Side-chain variants of a minibinder against a Pseudomonas DUF7668 domain-containing protein

Our target is a DUF7668 domain-containing protein from Pseudomonas, or possibly one domain of it: MHVEHKLITKKLHDITDLLASADYESLSNMCNGVRLNTEEIEHAIEEYGETLIPVPWSELTSAIIVEIINSIPKAWSVTCPLWSKAEGKSDLTLELTIIATPSGELTVELDNIHVL

Our starting binder is: SEKERREIYRRMHELAVPLVRTGYTEEETRAIVQEEYGSLLPPAVFNAKLDEAMEQVGSRARDFAARQ

Computed backbone of the complex, before any changes:
């Protein structure tokens, strides 16, 4: 398992936990707001109408992660279904772009959260 | 069923995203998604959902590329 993959999975875990706890302030501080801001994310979750729960580690480690072609700095596209108390694995899907900064830290764009 | 259709929509999107983000053209991506899922939905429904997916994924990819 590549070091980058482990770091990306950890970031995904943190984000999905923040979504499950509705901690949109921490989420806003973690994300750059380029695509969806946290108010838009909160609205989408509210419209979905189910109570989110943490995503299991087994699901996080099998999330779709691909390196984006020709990105400088390196970036990855991440797709992960969210989980709800009533459903387990839900139709609500989180999409992120994760970007390596020059310092090696990962930054996050919240691309979408939607039922497909 | 409606649940089955939503699962197909999800899988179409899950196929399209990595293709576009790793460098496939829109035409190539549409063809691949059509081959895999095109027979599982009525054509009008399939085309509408493919258009939606391609617009979302394509716009995101183009915006990101423009910021590089």
């Amino acid at each position: 398992m590549h070091v980058e993959h482990k770091l990306i999975t950890k970031k995904l875990h943190d984000i999905t936990d923040l979504l499950a706890s509705a901690d949109y302030e921490s989420l806003s501080n973690m994300c750059n707001g380029v695509r969806l801001n946290t108010e838009e994310i909160e609205h989408a979750i509210e419209e979905y109408g189910e109570t989110l729960i943490p995503v299991p580690w087994s699901e996080l480690t099998s999330a779709i992660i691909v390196e984006i072609i020709n990105s400088i700095p390196k970036a990855w596209s991440v797709t992960c279904p969210l989980w709800s108390k009533a459903e387990g694995k839900s139709d609500l899907t989180l999409e992120l772009t994760i970007i390596a900064t020059p310092s090696g830290e990962l930054t996050v764009e919240l691309d979408n959260i939607h039922v497909l | 069923s409606e649940k089955e259709r939503r699962e197909i929509y999800r899988r179409m999107h899950e196929l399209a995203v990595p293709l576009v983000r790793t460098g496939y053209t829109e035409e190539e991506t549409r063809a691949i998604v059509q081959e895999e899922y095109g027979s599982l939905l009525p054509p009008a429904v399939f085309n509408a959902k493919l258009d939606e997916a391609m617009e979302q994924v394509g716009s995101r990819a183009r915006d990101f590329a423009a910021r590089q």

Every structure and outcome here is computed, and none is measured.

Trial 1. We begin with Ala53Ile in the binder's third helix, where alanine has no steady contact with the target. Predicted affinity rises over the start, so this variant becomes the reference, the best design so far and the one we build on. Isoleucine finds no steady partner either, so the contacts don't explain the gain.

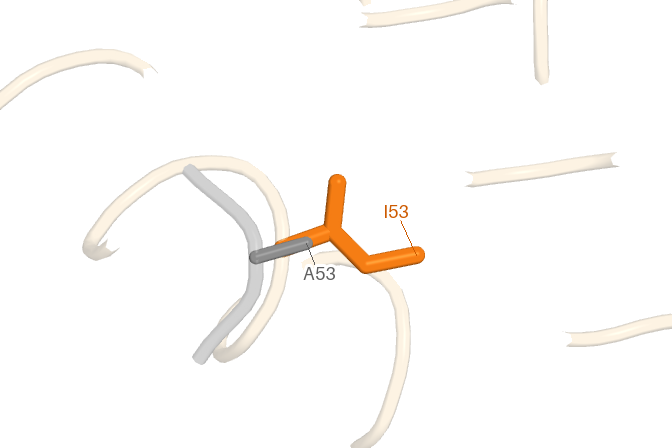
Ala53Ile in close-up, with the old side chain gray and the new one orange; target residues, blue in other close-ups, are too distant to be drawn. Dashes in these pictures mark polar contacts in a single prediction; the description keeps to bonds found in a majority of the models.

Trial 2. Now take Arg21Asn, in the first helix. The arginine rests against target Ile68 and Ser77, and its backbone hydrogen-bonds to that of target Ile69. The variant is predicted to associate about as readily as the reference, so we keep arginine. Asparagine retains Ile68 and the backbone bond but lets go of Ser77, while binder Arg60 gains hydrogen bonds to the target backbone at Val78 and Leu96. These changes may offset each other.

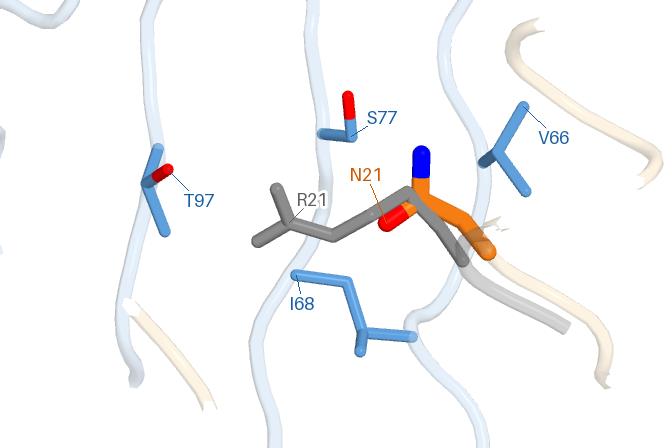
Arg21Asn beside target Val66, Ile68, Ser77 and Thr97.

Trial 3. Phe64Val changes a third-helix residue whose ring lies across target Ile68, Ser71, Ala75, Thr97 and Ile99. Binding is expected to fall sharply, and phenylalanine stays. The variant cannot be placed on the target with confidence. Valine is probably too short to cover this broad, mostly nonpolar patch.

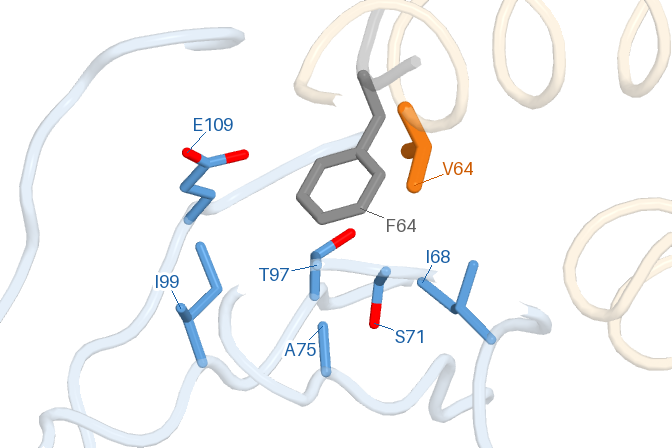
Phe64Val among target Ile68, Ser71, Ala75, Thr97 and Ile99.

Trial 4. Arg6His takes us to the beginning of the first helix, where arginine forms a salt bridge with target Asp91. In the prediction, this binder falls far short of the reference. No reliable arrangement of the complex emerges. Histidine is shorter and mostly uncharged at neutral pH, so it likely cannot replace that bridge.

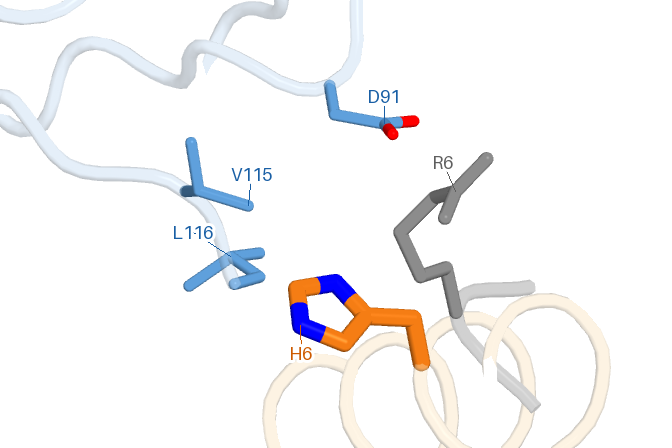
Arg6His near target Asp91, Val115 and Leu116.

Trial 5. Consider Arg60Asn in the third helix. This arginine forms salt bridges with target Glu95 and Asp111, hydrogen-bonds to Ser77 and lies against Arg35. Predicted affinity is about level, and the reference stands. Asparagine still touches Asp111 and now hydrogen-bonds to Arg35, while binder Thr22 settles against target Val66 and binder Asp63 against Arg35. These contacts may make up for the missing bridges.

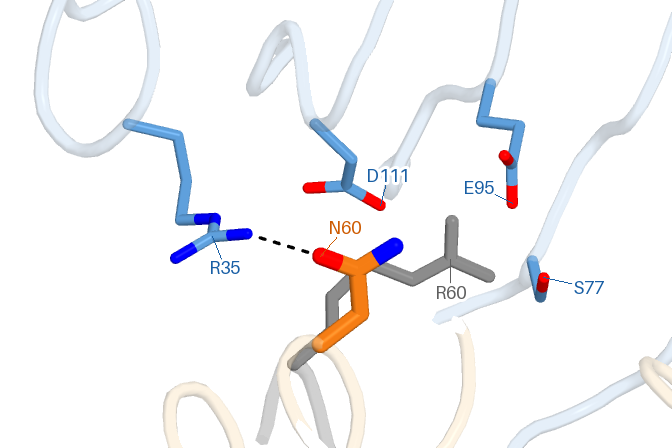
Arg60Asn with target Arg35, Ser77, Glu95 and Asp111.

Trial 6. Arg67Phe sits near the end of the third helix, where arginine leans on target Val34 and forms a salt bridge with Glu109. The variant is predicted to associate far less readily than the reference. Its placement is too uncertain to read contacts from. A ring could offer nonpolar surface to the valine, but it has no charge for the glutamate, which is presumably the cost.

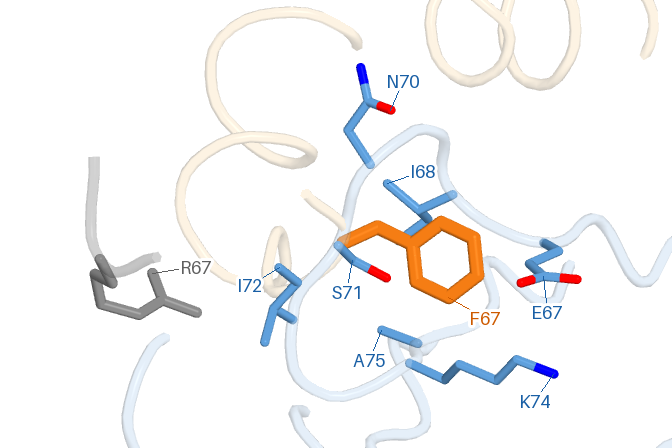
Arg67Phe, overlaid on the earlier design's pose, with target residues including Ile68, Asn70, Ser71 and Ile72.

Trial 7. With Arg10Leu we change a first-helix arginine that touches target Leu116 and sits near another positive charge, target Lys89. Binding is expected to drop steeply, and we get no trustworthy picture of the complex. Removing a like-charge pairing might seem helpful, so the original contacts don't readily explain this loss.

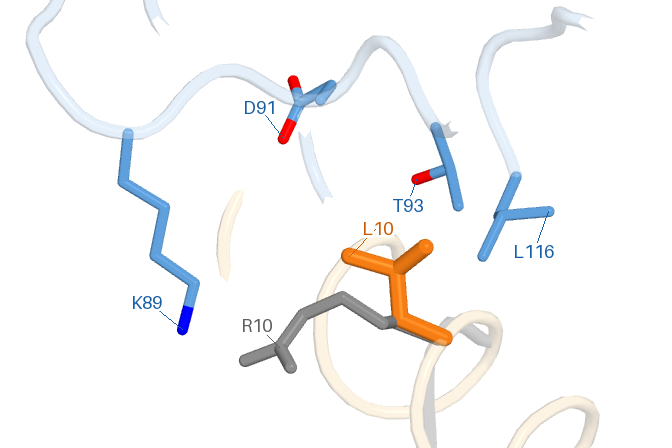
Arg10Leu, overlaid on the earlier design's pose, near target Lys89, Asp91, Thr93 and Leu116.

Trial 8. Arg6Phe puts an aromatic ring where arginine pairs with target Asp91. This binder is predicted to underperform the reference by a wide margin. The ring only grazes target Leu116, and the salt bridge is gone. So light a nonpolar touch seems a poor trade for a charge pair.

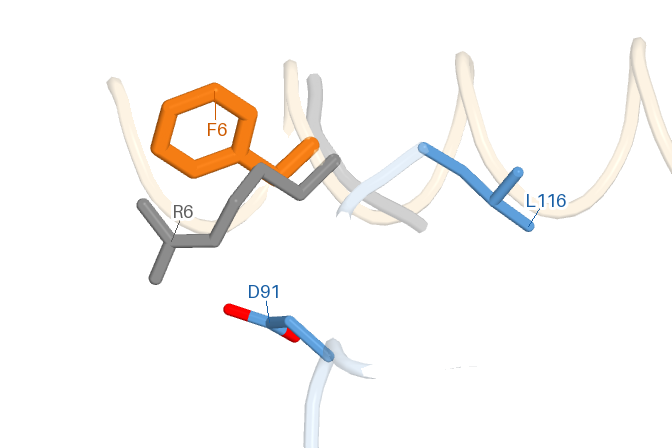
Arg6Phe beside target Asp91 and Leu116.

Trial 9. Arg21Met returns us to the arginine lying on target Ile68 and Ser77. Predicted affinity is roughly unchanged, so the mutation is not carried forward. Methionine keeps both contacts and the backbone bond to Ile69, and also reaches target Val66, while binder Arg60 gains a hydrogen bond to the backbone of target Leu96. Positive charge appears dispensable at position 21.

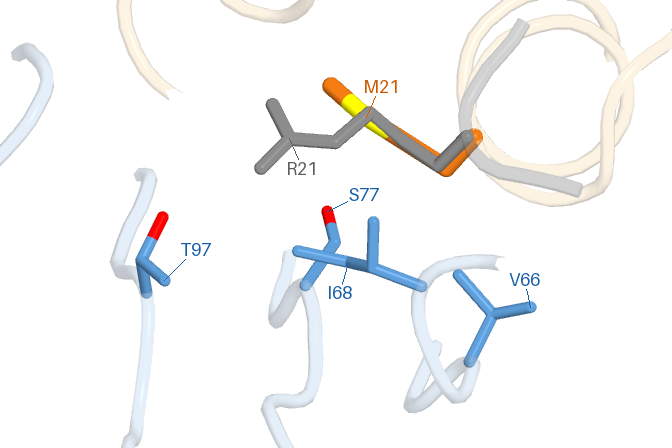
Arg21Met with target Val66, Ile68, Ser77 and Thr97.

Trial 10. In Arg6Pro, proline replaces the binder's salt-bridge partner for target Asp91. The variant is predicted to associate much less readily than the reference, and its position on the target is unresolved. As with histidine and phenylalanine, the missing charge is the likely cause. Proline may also disturb the helix.

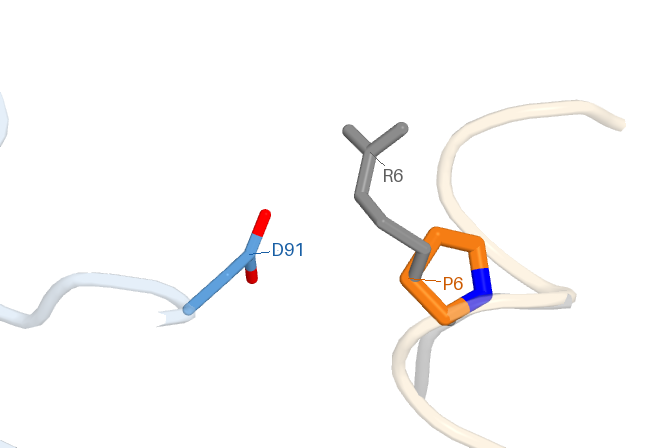
Arg6Pro, overlaid on the earlier design's pose, with target Asp91.

Trial 11. Arg67Tyr brings a ring with a hydroxyl to the position that meets target Val34 and Glu109. Binding is expected to decrease greatly, and there is no dependable model of the contacts. Tyrosine can donate a hydrogen bond, yet like phenylalanine it is uncharged. Together the two suggest a need for arginine's charge or flexible reach.

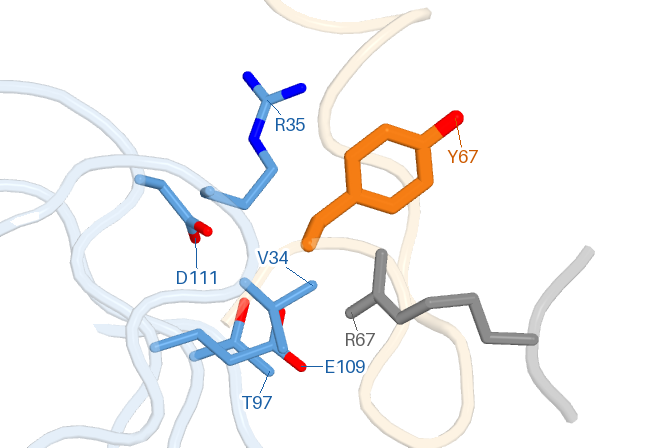
Arg67Tyr, overlaid on the earlier design's pose, near target Val34, Arg35, Thr97, Glu109 and Asp111.

Trial 12. Arg21Gly removes the side chain that lies on target Ile68 and Ser77. In the prediction, this binder trails the reference by a long way and has no well-defined placement. Since asparagine and methionine are tolerated, lost charge is an unlikely cause. More plausibly, glycine leaves nothing to pack and loosens the backbone that bonds to target Ile69.

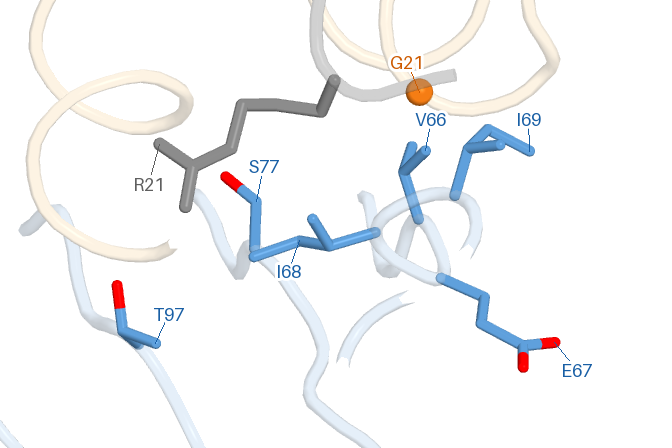
Arg21Gly near target Val66, Ile68, Ile69 and Ser77.

Trial 13. Arg10Trp places a large ring where arginine touches target Leu116, close to Lys89. Predicted affinity falls, and we keep arginine. Yet tryptophan reaches target Ile64, Thr79 and Pro81 as well as Leu116. Binder Arg6 also gains a salt bridge with target Glu87, and binder Arg60 bonds to the target backbone at Val78 and Leu96. The contacts don't explain the loss, and they remind us that a busier interface need not rank higher.

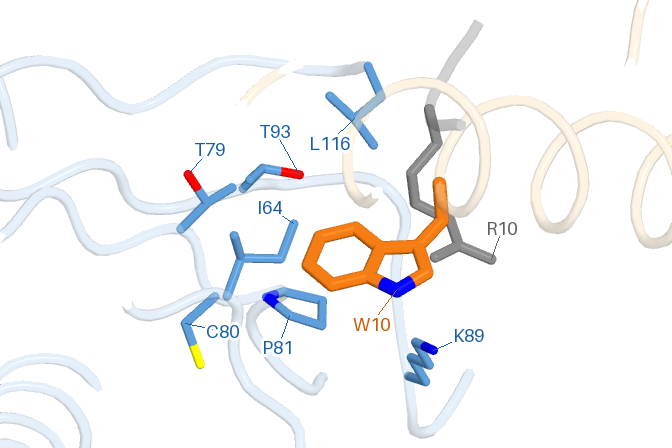
Arg10Trp among target Ile64, Thr79, Pro81, Lys89 and Leu116.

Trial 14. Arg10Ile swaps the same arginine, beside target Leu116 and Lys89, for a branched nonpolar residue. The variant is predicted to associate far less readily than the reference, with no convincing bound arrangement. Leucine, tryptophan and isoleucine all fall short, so arginine's length or charge may matter in a way its contacts don't reveal.

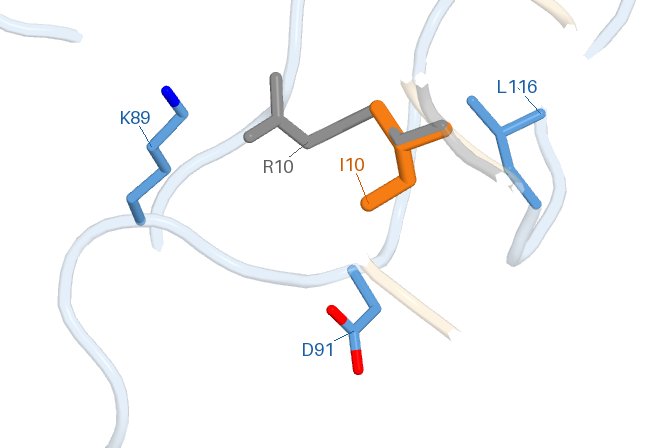
Arg10Ile, overlaid on the earlier design's pose, near target Lys89, Asp91 and Leu116.

Trial 15. Arg21Phe sets a ring where arginine meets target Ile68 and Ser77. Binding is expected to increase, and this becomes the reference, carrying Ala53Ile and Arg21Phe. Phenylalanine keeps both contacts and the backbone bond to Ile69. Elsewhere, binder Gln56 now touches target His114, and binder Arg60 bonds to the backbone of target Leu96. A rigid, flat ring may fit this partly nonpolar surface better than a flexible chain does.

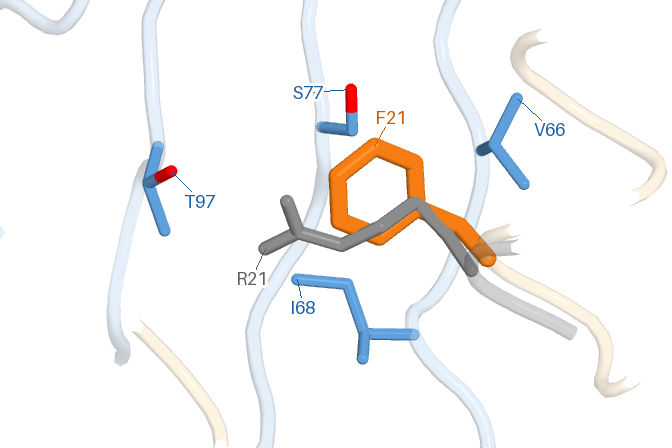
Arg21Phe beside target Val66, Ile68, Ser77 and Thr97.

Trial 16. Asp63Pro changes the third-helix aspartate that forms a salt bridge with target Arg35. This binder is predicted to do far worse than the reference. Proline only brushes Arg35, binder Phe64 loses target Ser71 and Ile99, and binder Arg67 loses target Val34. Proline lacks both the charge and the backbone hydrogen a helix uses, so it probably displaces its neighbours as well as breaking the bridge.

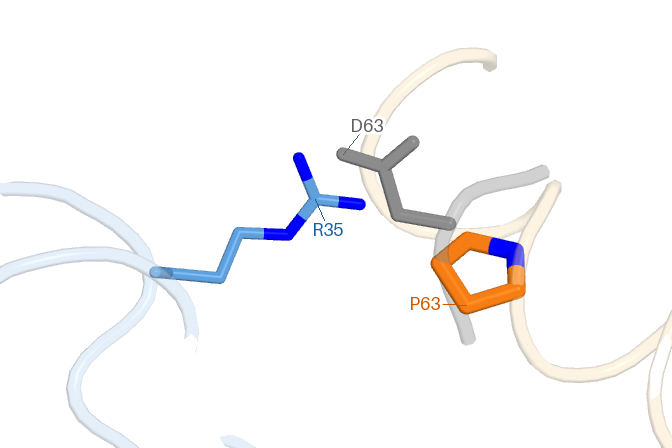
Asp63Pro next to target Arg35.

Trial 17. Phe21Lys exchanges the ring on target Ile68 and Ser77 for a flexible, positive chain. Predicted affinity drops sharply, so phenylalanine stays. Lysine keeps Ser77 and the backbone bond to Ile69 but trades Ile68 for Val66. Binder Gln56 loses target His114, while binder Arg60 gives up its hydrogen bond to target Ser77 and its packing on Glu95, and sits near the positive Arg35. Arginine does about as well here as neutral methionine, so these shifts seem a likelier cause than charge alone.

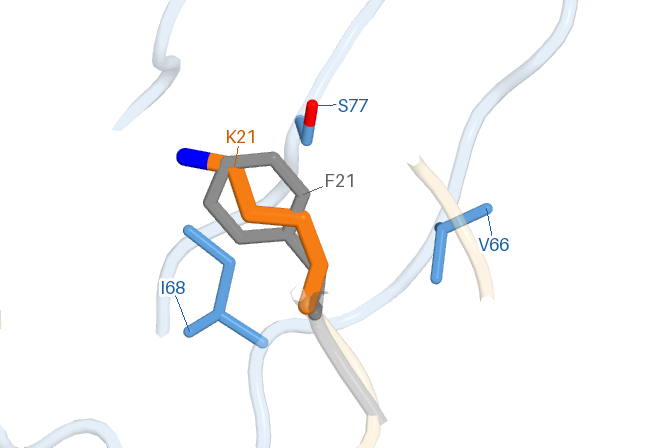
Phe21Lys with target Val66, Ile68 and Ser77.

Trial 18. Gln56Leu alters the third-helix glutamine that rests on target His114. The variant is predicted to associate more readily than the reference and takes its place. Leucine keeps His114, and binder Tyr9, Lys49 and Ile53 now close around target Leu116, although binder Gln68 slips off target Ser71. The nonpolar leucine may help a hydrophobic cluster form around the end of the target chain.

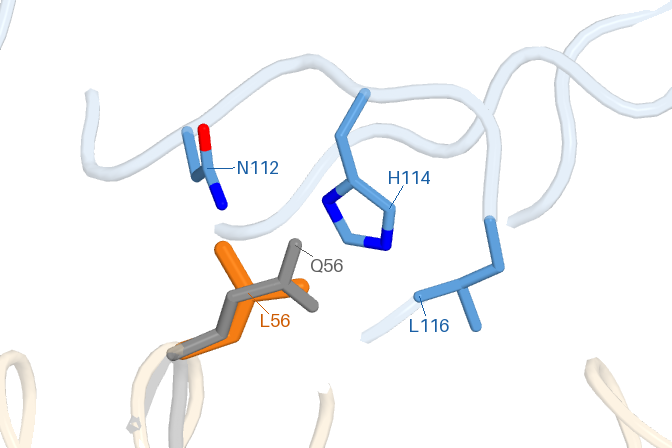
Gln56Leu beside target Asn112, His114 and Leu116.

Trial 19. Arg60Gly removes the side chain that bridges target Glu95 and Asp111 and hydrogen-bonds to Ser77 and the backbone of Leu96. Binding is expected to decrease greatly, and we keep arginine. Glycine scarcely reaches target Arg35. Binder Leu56 picks up target Asn112, but binder Ile53 loses target Leu116. Asparagine is tolerated in an earlier reference, so the trouble is probably the absence of any polar side chain, perhaps with a less stable helix.

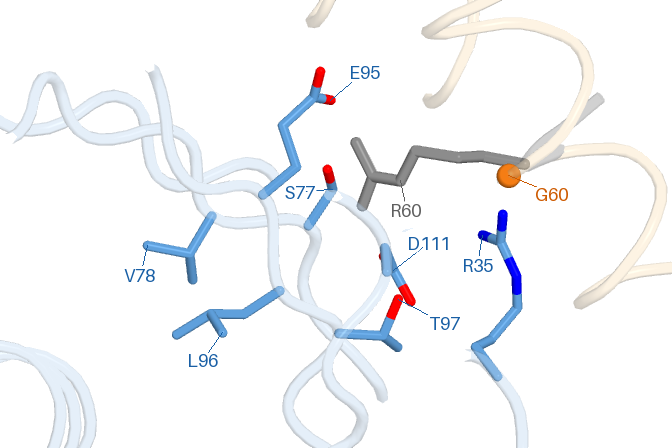
Arg60Gly among target Arg35, Ser77, Glu95, Leu96 and Asp111.

The best design of the series comes from trial 18 and carries Arg21Phe, Ala53Ile and Gln56Leu. It is predicted to bind far better than the start, and its interface is modelled with confidence. Its sequence is: SEKERREIYRRMHELAVPLVFTGYTEEETRAIVQEEYGSLLPPAVFNAKLDEIMELVGSRARDFAARQ

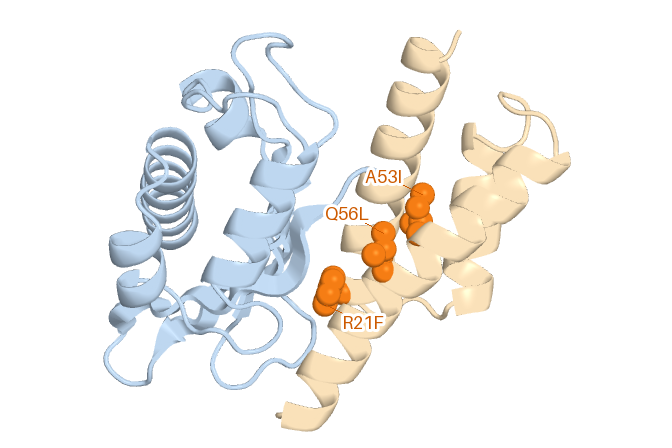
The whole final complex, with the target pale blue, the binder pale orange and the side chains changed by Arg21Phe, Ala53Ile and Gln56Leu as orange spheres.

So what does this target want from a binder? The predictions favor aromatic rings on the surface around target Ile68. Binder Phe64 spans the patch out to Thr97 and Ile99, and binder Phe21 covers Ile68 and Ser77 while its backbone bonds to Ile69. Arginine, methionine and asparagine are workable second choices at position 21. Near target His114 and Leu116, the predictions favor nonpolar residues, namely binder Leu56 and Ile53, though the benefit of Ile53 appears before it has any steady contact.

Around this packing, they favor matched charges: binder Arg6 with target Asp91, binder Asp63 with target Arg35, and binder Arg67 with target Glu109. Binder position 60 seems to need a hydrogen-bonding side chain, with arginine and asparagine about equal where they are compared. Position 10 does best with arginine, for reasons the contacts leave open.

Within the binder, the predictions argue against uncharged replacements at 6 and 67, nonpolar ones at 10, valine at 64, lysine at 21, glycine at 21 or 60, and proline at the helical positions 6 and 63.